Researcher: The target is an Asp23/Gls24 family envelope stress response protein from Boudabousia liubingyangii: MAARAMNNTVRAATAEAFEVPTAAVSVSMQQDEAPLHVRVTTALPDKALASGTDLVTVLTTKRAALQPRLTHLLGAEVGTLDLTVASIYHPHEKEVTPTQRNRVE

The starting binder is a nanobody: EVQLQASGGGLVQAGGSLRLSCAASGRTSSLLLMAWFRQAPGKEREFVTAIIWPGDKGSYTDSVKGRFTISRDNAKNTVYLEMNSLKPEDTAVYYCATMVAIPLNNLKSSSNWAYWGQGTQVTVSS

Here is the predicted structure of the unmutated complex.
Amino acid sequence: MAARAMNNTVRAATAEAFEVPTAAVSVSMQQDEAPLHVRVTTALPDKALASGTDLVTVLTTKRAALQPRLTHLLGAEVGTLDLTVASIYHPHEKEVTPTQRNRVE
Amino acid sequence: EVQLQASGGGLVQAGGSLRLSCAASGRTSSLLLMAWFRQAPGKEREFVTAIIWPGDKGSYTDSVKGRFTISRDNAKNTVYLEMNSLKPEDTAVYYCATMVAIPLNNLKSSSNWAYWGQGTQVTVSS
């Protein structure tokens, strides 16, 4: 699998697992033979912050599930997955539809 | 850059209670992971508890479950550690730590934490 395709696969899988846009995910990995060393930075959606949530447990569970999934999707052993949550994604921008610049009546 | 101020330590009899405070100042973010570690004489610094802002439920090491509660005040960037039913084994210097990004690989290792406060001594006499 080509390096760009592997990078895109990791980004998409991470975005799906964390329920964020792919633009909120950054991926760096070595393109050598397995085992792969994958470094991912992602956002967390604000809806994941519901009251009564033990976020430490939620996030570590998501990471533990993601590593074997990436091995499966890439067809190569992921020896290390360094996963960092660095921001909160606020989807309020999706609630505001851009006004069409050229209004025709 | 974050500065941490830990306070509230002291001398207490076994079975007693103390409340530690850790205030963060400086650059804050919408994501703030705060934790308490402790170091007894001659031992390595060990994880006690952590909470991720804006979540409201902490994660605890087994030896303190049911006795210690981490919480966040209504004021932002301050966490508390309520310690009840204290034992002589809880005697340690308590440190608060924080980071503005969460490396999920090994949160309980002290080497993964970026910002540390000064320690506050807790001494539990029998």

Where do they meet?

Modeller: The site spans a target helix carrying L55, V56, L59 and R63, a strand from L81 to V85, and nearby loops. The binder's CDR3 pairs with the strand, while CDR2 lies near the start of the helix. Numbering runs sequentially along each chain, not by an antibody scheme. All structures and outcomes here are predictions rather than measurements, and real binding may differ.

Researcher: Each step edits the best design so far, the parent sequence. What does P54N in CDR2 do?

Modeller: It is predicted to be strongly deleterious. The proline rests against target L49, whereas the asparagine variant cannot be placed reliably, leaving no contacts to explain the loss.

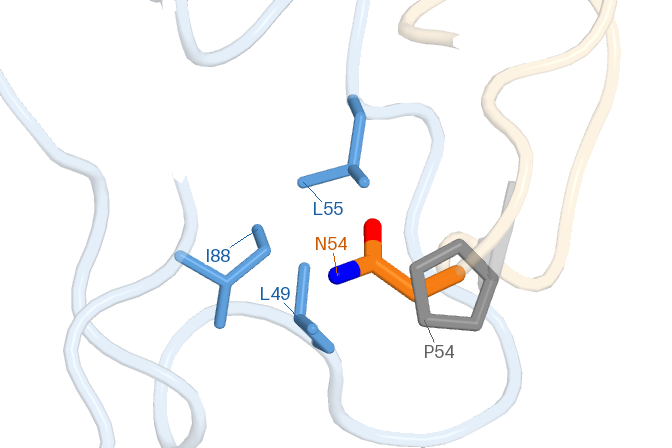
P54N overlaid on the parent's pose near target L49, L55 and I88, with the old side chain gray, the new one orange and target residues blue. Throughout, dashed lines are the polar contacts of just the one model drawn; the discussion ignores those that don't recur across predictions.

Researcher: And G55M, next door?

Modeller: The modelled interface deteriorates. The glycine only grazes target L55, and with methionine the pose becomes uncertain. This turn may need glycine's small size or backbone freedom.

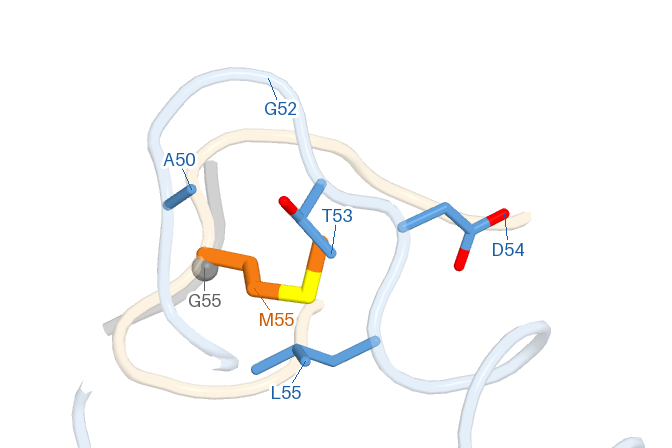
G55M overlaid on the parent's pose, with target A50 and G52 to L55.

Researcher: What about A101E in CDR3?

Modeller: This replacement is predicted to be beneficial and joins the parent sequence. Alanine touches target A86, while the longer glutamate also reaches T84, so wider coverage of the strand may help. In CDR2, binder D56 and K57 gain backbone hydrogen bonds with target T53.

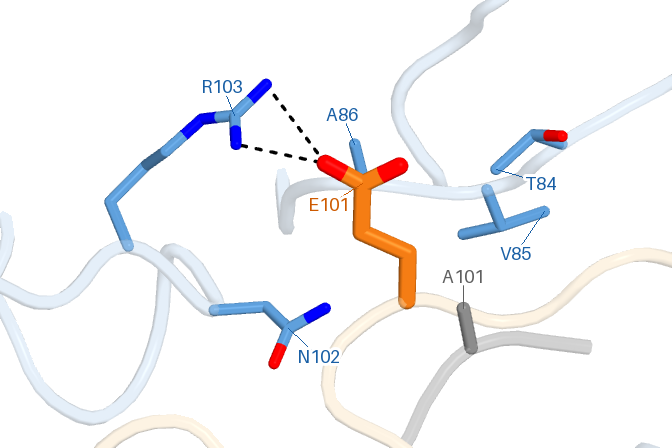
A101E with target T84, V85, A86, N102 and R103.

Researcher: How do D56G and K57A in CDR2 fare with I102F in CDR3?

Modeller: The modelled interface deteriorates sharply. Binder D56 and K57 lose their hold on the target loop from S51 to D54, with glycine making no lasting contact and alanine touching target L49. F102 keeps isoleucine's backbone bond to target V85 but packs against L55 and L59 instead. The pose shifts, and binder I52 and S59 leave target V56. No single replacement can be blamed.

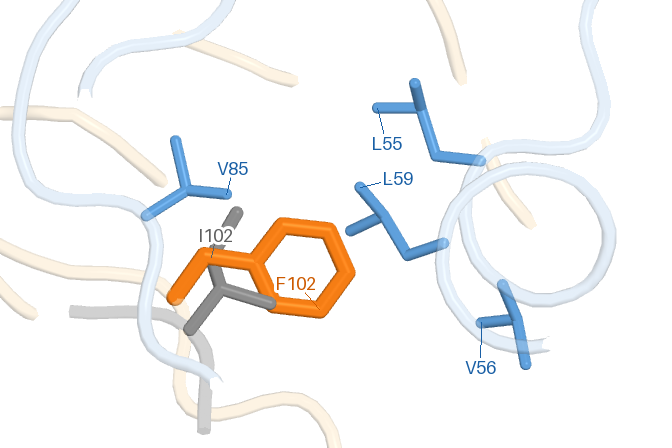
I102F with target L55, V56, L59 and V85.

Researcher: Suppose D56G and I102F come with L107I in CDR3.

Modeller: That is also predicted to be strongly deleterious. G56 gives up the bonds to the target loop, F102 reaches target L59, and I107 skims target V56 much as leucine does. Again the pose shifts, and binder L104 loses target V85. Suspicion falls on the replacements shared with the previous step, though neither is isolated.

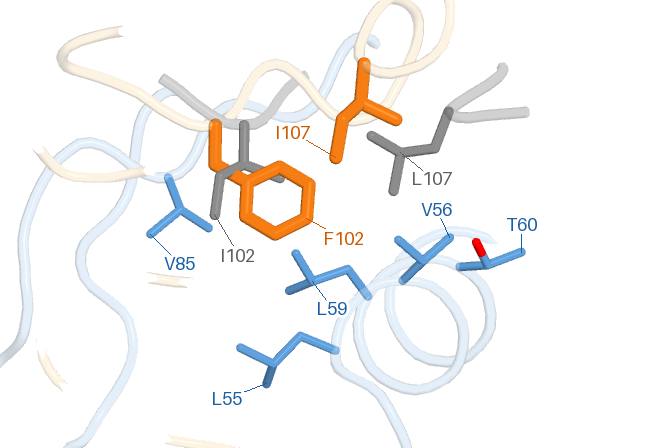
I102F and L107I with target L55, V56, L59, T60 and V85.

Researcher: What happens with P103R, L104N and N105V, all in CDR3?

Modeller: The modelled interface deteriorates severely, with no dependable pose. In the parent sequence, P103 only brushes the strand, but L104 nestles among target F18, L59, R63, L83 and V85. Binder N105 hydrogen-bonds to target R63 and D82 and the backbone of L81 and L83. A polar residue in a largely hydrophobic pocket, followed by a side chain unable to hydrogen-bond, plausibly mismatches both spots.

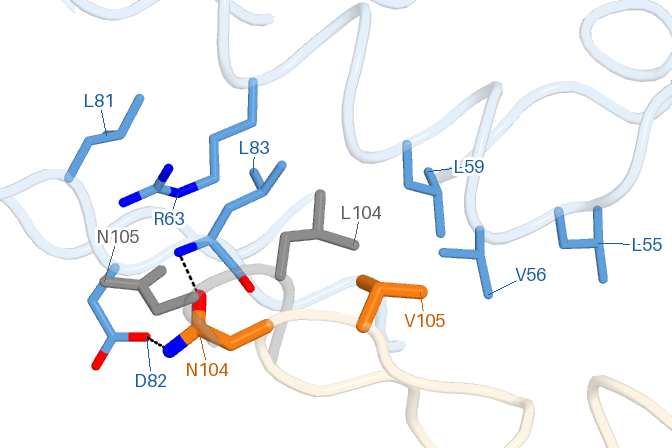
L104N and N105V with target L59, R63 and L81 to L83.

Researcher: And S59R alone, in CDR2?

Modeller: It is predicted to be highly deleterious. Serine sits against target V56 and hydrogen-bonds to T57. Arginine, in a different pose, meets target H90 and forms a salt bridge with D46. It may be too long for the original site, and the salt bridge evidently does not compensate.

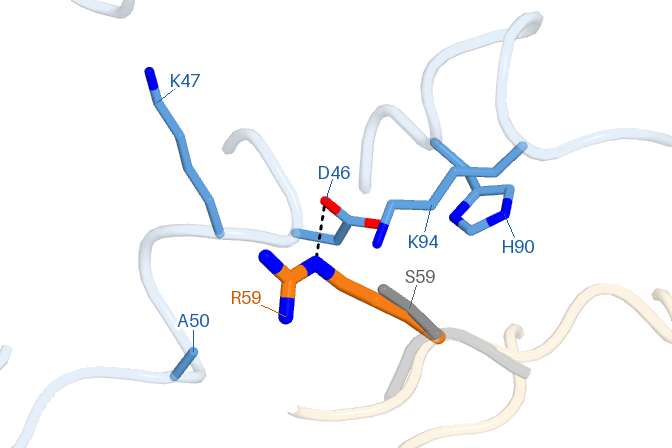
S59R with the old binder overlaid on the new pose, near target D46, K47, A50, H90 and K94.

Researcher: What about W53P and K57A in CDR2, plus N105D?

Modeller: The modelled interface deteriorates greatly, and the binder has no clear placement. In the parent sequence, W53 lightly touches target L55 and I88, K57 lies along target G52 to D54, and N105 bonds to target R63 and D82. Any of these replacements could be responsible.

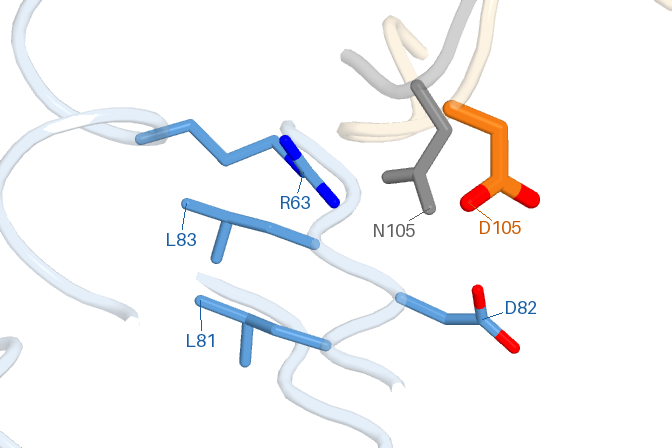
N105D overlaid on the parent's pose, with target R63 and L81 to L83.

Researcher: How does I52L in CDR2 compare?

Modeller: It is predicted to be neutral, so the parent sequence stays. Isoleucine contacts target L55 and V56, while leucine keeps only L55. Binder L32 gains target A86, but binder D56 loses contacts with the target loop, and these changes may cancel.

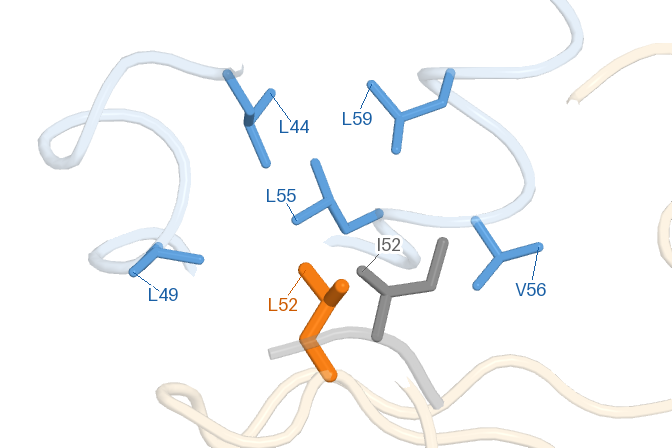
I52L with target L44, L49, L55, V56 and L59.

Researcher: And P54S, D56E and S59D together?

Modeller: This step is predicted to be strongly deleterious. Binder P54, now resting on target D46, gives way to a serine that bonds to the backbone of target L49. E56 loses aspartate's grip on the target loop. D59 keeps target V56 but loses the bond to T57 and approaches target D54, where like charges may repel.

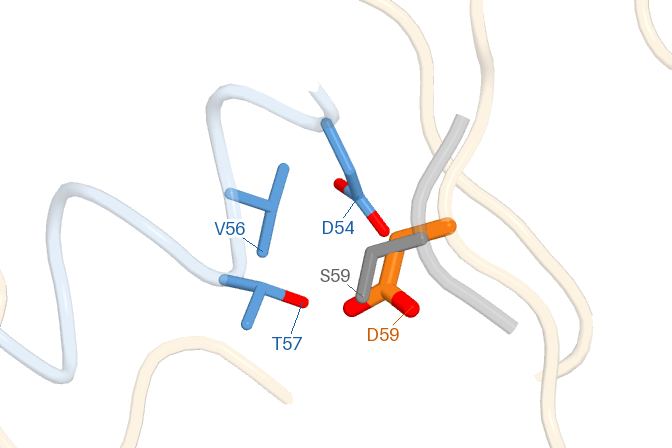
S59D with target D54, V56 and T57.

Researcher: What do P54L, D56S and L104H give?

Modeller: The modelled interface deteriorates drastically, and no trustworthy pose emerges. The step alters side chains facing target D46 and S51 and puts histidine where leucine fills the pocket by target F18. Histidine's polarity may suit that pocket poorly, but its effect cannot be separated.

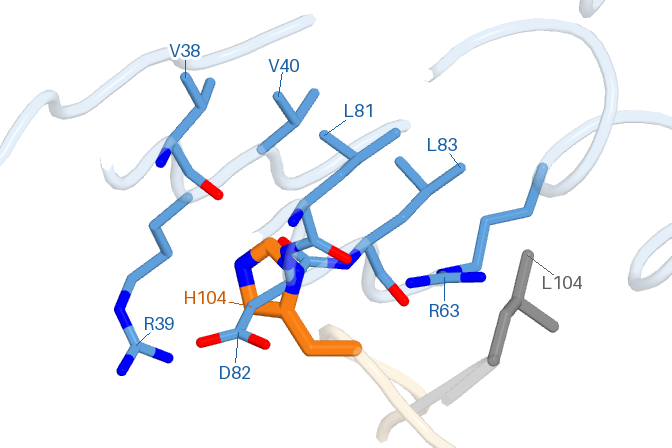
L104H overlaid on the parent's pose, with target V38 to V40, R63 and L81 to L83.

Researcher: What about N105D by itself?

Modeller: It is predicted to be severely deleterious, leaving the pose unresolved. Asparagine's amide both donates and accepts hydrogen bonds, suiting target R63, D82 and the neighbouring backbone. Aspartate's side chain cannot donate and brings negative charge beside target D82, which probably outweighs any attraction to R63.

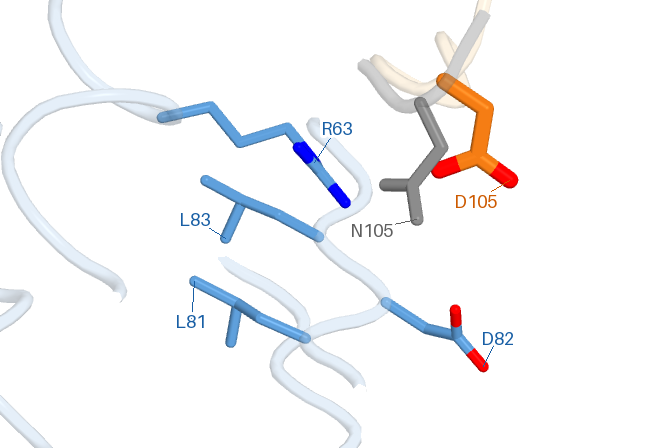
N105D with target R63, L81, D82 and L83.

Researcher: How about P54E and G58T in CDR2, with K108M in CDR3?

Modeller: The modelled interface improves, and all three enter the parent sequence. E54 trades proline's packing on target D46 for light contact with L49 and H90. Where G58 only grazes target D54, T58 forms a backbone hydrogen bond with target L55. Neither K108 nor M108 makes a stable contact. As the pose shifts, binder L32 gains target A86 and S87, and binder I52 moves from target L55 and V56 to L49. The new backbone bond may help, but the credit belongs to the group.

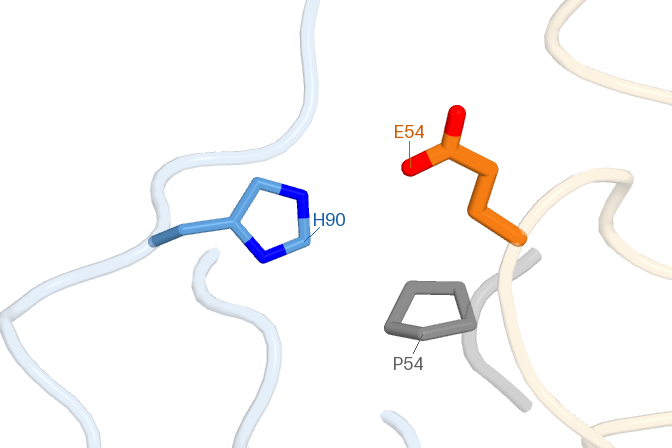
P54E with the old binder overlaid on the new pose, near target H90.

Researcher: And I102Y, N105D and L107Y?

Modeller: They are predicted to be strongly deleterious, with no credible placement. Binder I102 and L107 lie against target V85 and V56 respectively, where tyrosines may be too bulky. However, N105D is damaging alone and might account for the result by disrupting the bonds to target R63 and D82.

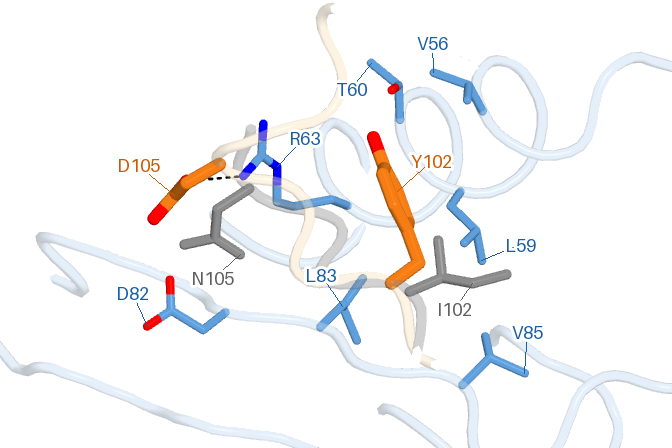
I102Y and N105D with target V56, L59, R63, D82 and V85.

Researcher: What does P103G do?

Modeller: The modelled interface deteriorates sharply. Both residues only brush target L83 and T84, so contacts do not explain it. Proline's rigidity may hold binder I102 and L104 in position for pairing with the strand.

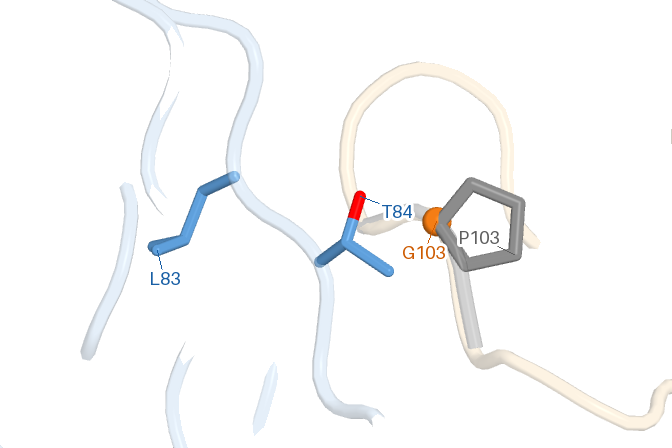
P103G with target L83 and T84.

Researcher: And P103N?

Modeller: This too is predicted to be highly deleterious. Asparagine adds a hydrogen bond to target D82 that proline lacks, but binder N105 loses its own bond there, and binder K57 slips off target T53. Competition for D82 is possible, though lost rigidity would fit the glycine result as well.

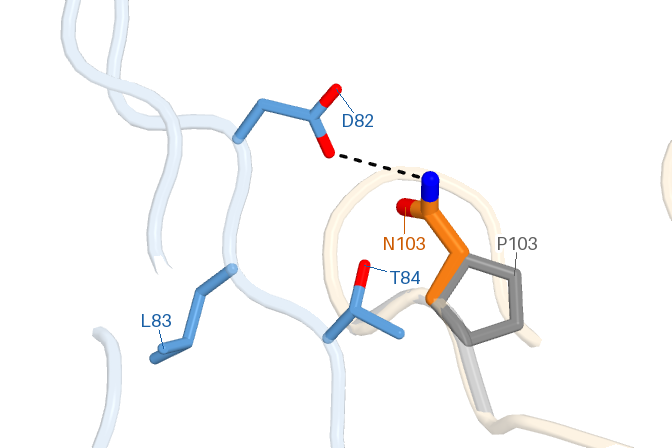
P103N with target D82, L83 and T84.

Researcher: What does I52L do in the current parent sequence?

Modeller: Here it is predicted to be beneficial, and it is kept. Isoleucine rests on target L49, whereas leucine reaches target L55, and the backbone of binder framework residue Y60 gains a hydrogen bond to target D54. The shifted pose may explain why a previously neutral replacement now helps.

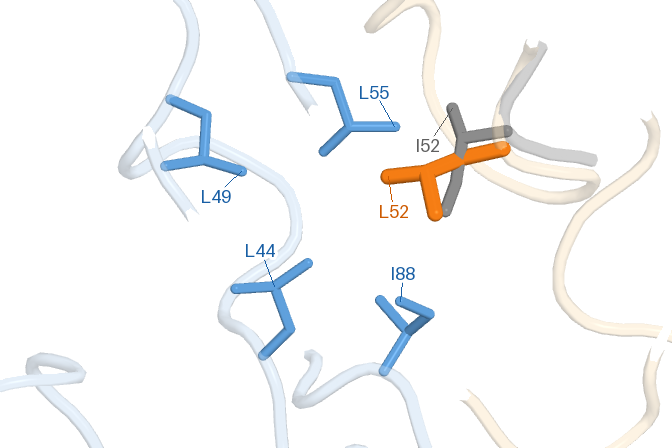
I52L with target L44, L49, L55 and I88.

Researcher: What about D56G, P103D and L107I?

Modeller: The modelled interface deteriorates. The edited positions keep their contacts: nothing stable at 56, a light touch on target L83 and T84 at 103, and target V56 at 107. Elsewhere, binder K57 switches a bond from target A50 to S51, binder I102 gains target L59, and binder N105 stops packing against target R63. Losing the proline may again contribute.

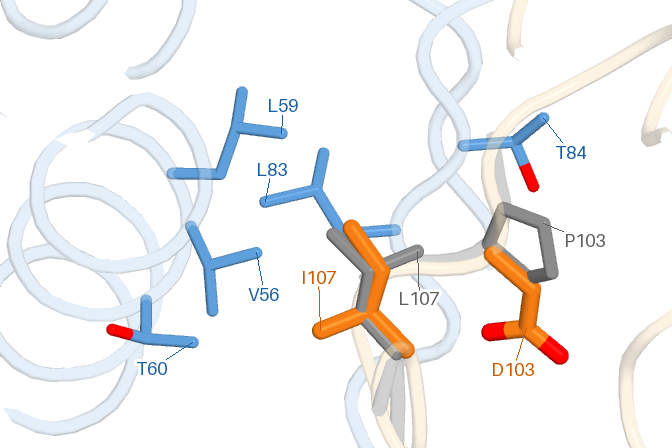
L107I and P103D with target V56, L59, T60, L83 and T84.

Researcher: Which design comes out best overall?

Modeller: The one carrying I52L, P54E, G58T, A101E and K108M, whose interface is confidently modelled and predicted to be far better than the starting one: EVQLQASGGGLVQAGGSLRLSCAASGRTSSLLLMAWFRQAPGKEREFVTAILWEGDKTSYTDSVKGRFTISRDNAKNTVYLEMNSLKPEDTAVYYCATMVEIPLNNLMSSSNWAYWGQGTQVTVSS

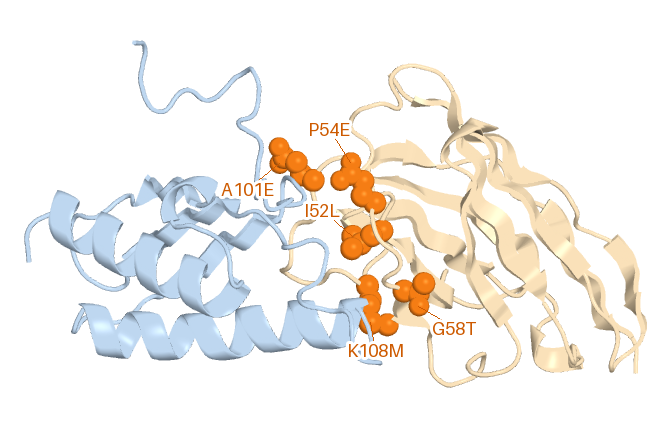
The final complex, with the target pale blue, the binder pale orange and side chains that differ from the start as orange spheres.

Researcher: So what does this target want from a binder?

Modeller: The predictions favor a CDR3 that pairs backbone to backbone with target V85 and L83 through I102 and L104. They favor leucine at 104 for the hydrophobic pocket, a neutral amide at 105 for target R63 and D82, and proline at 103, probably for shape. Glutamate at 101 extends the contact along the strand.

In CDR2, they favor leucine at 52 against target L55 in the final pose, a backbone bond from T58 to that same residue, K57 along the target loop, and a small polar serine at 59 beside target D54 and V56. Around this core, binder L32 covers target V85 to S87, binder E54 hydrogen-bonds to target H90, and the hydrophobic L107 and M108 of the binder meet target V56.

They disfavor aspartate at binder position 105, arginine at 59, methionine at 55, asparagine at 54 and losing proline at 103. Aromatics at 102, polar residues at 104 and aspartate at 59 also look unfavorable, though that evidence comes only from combined replacements.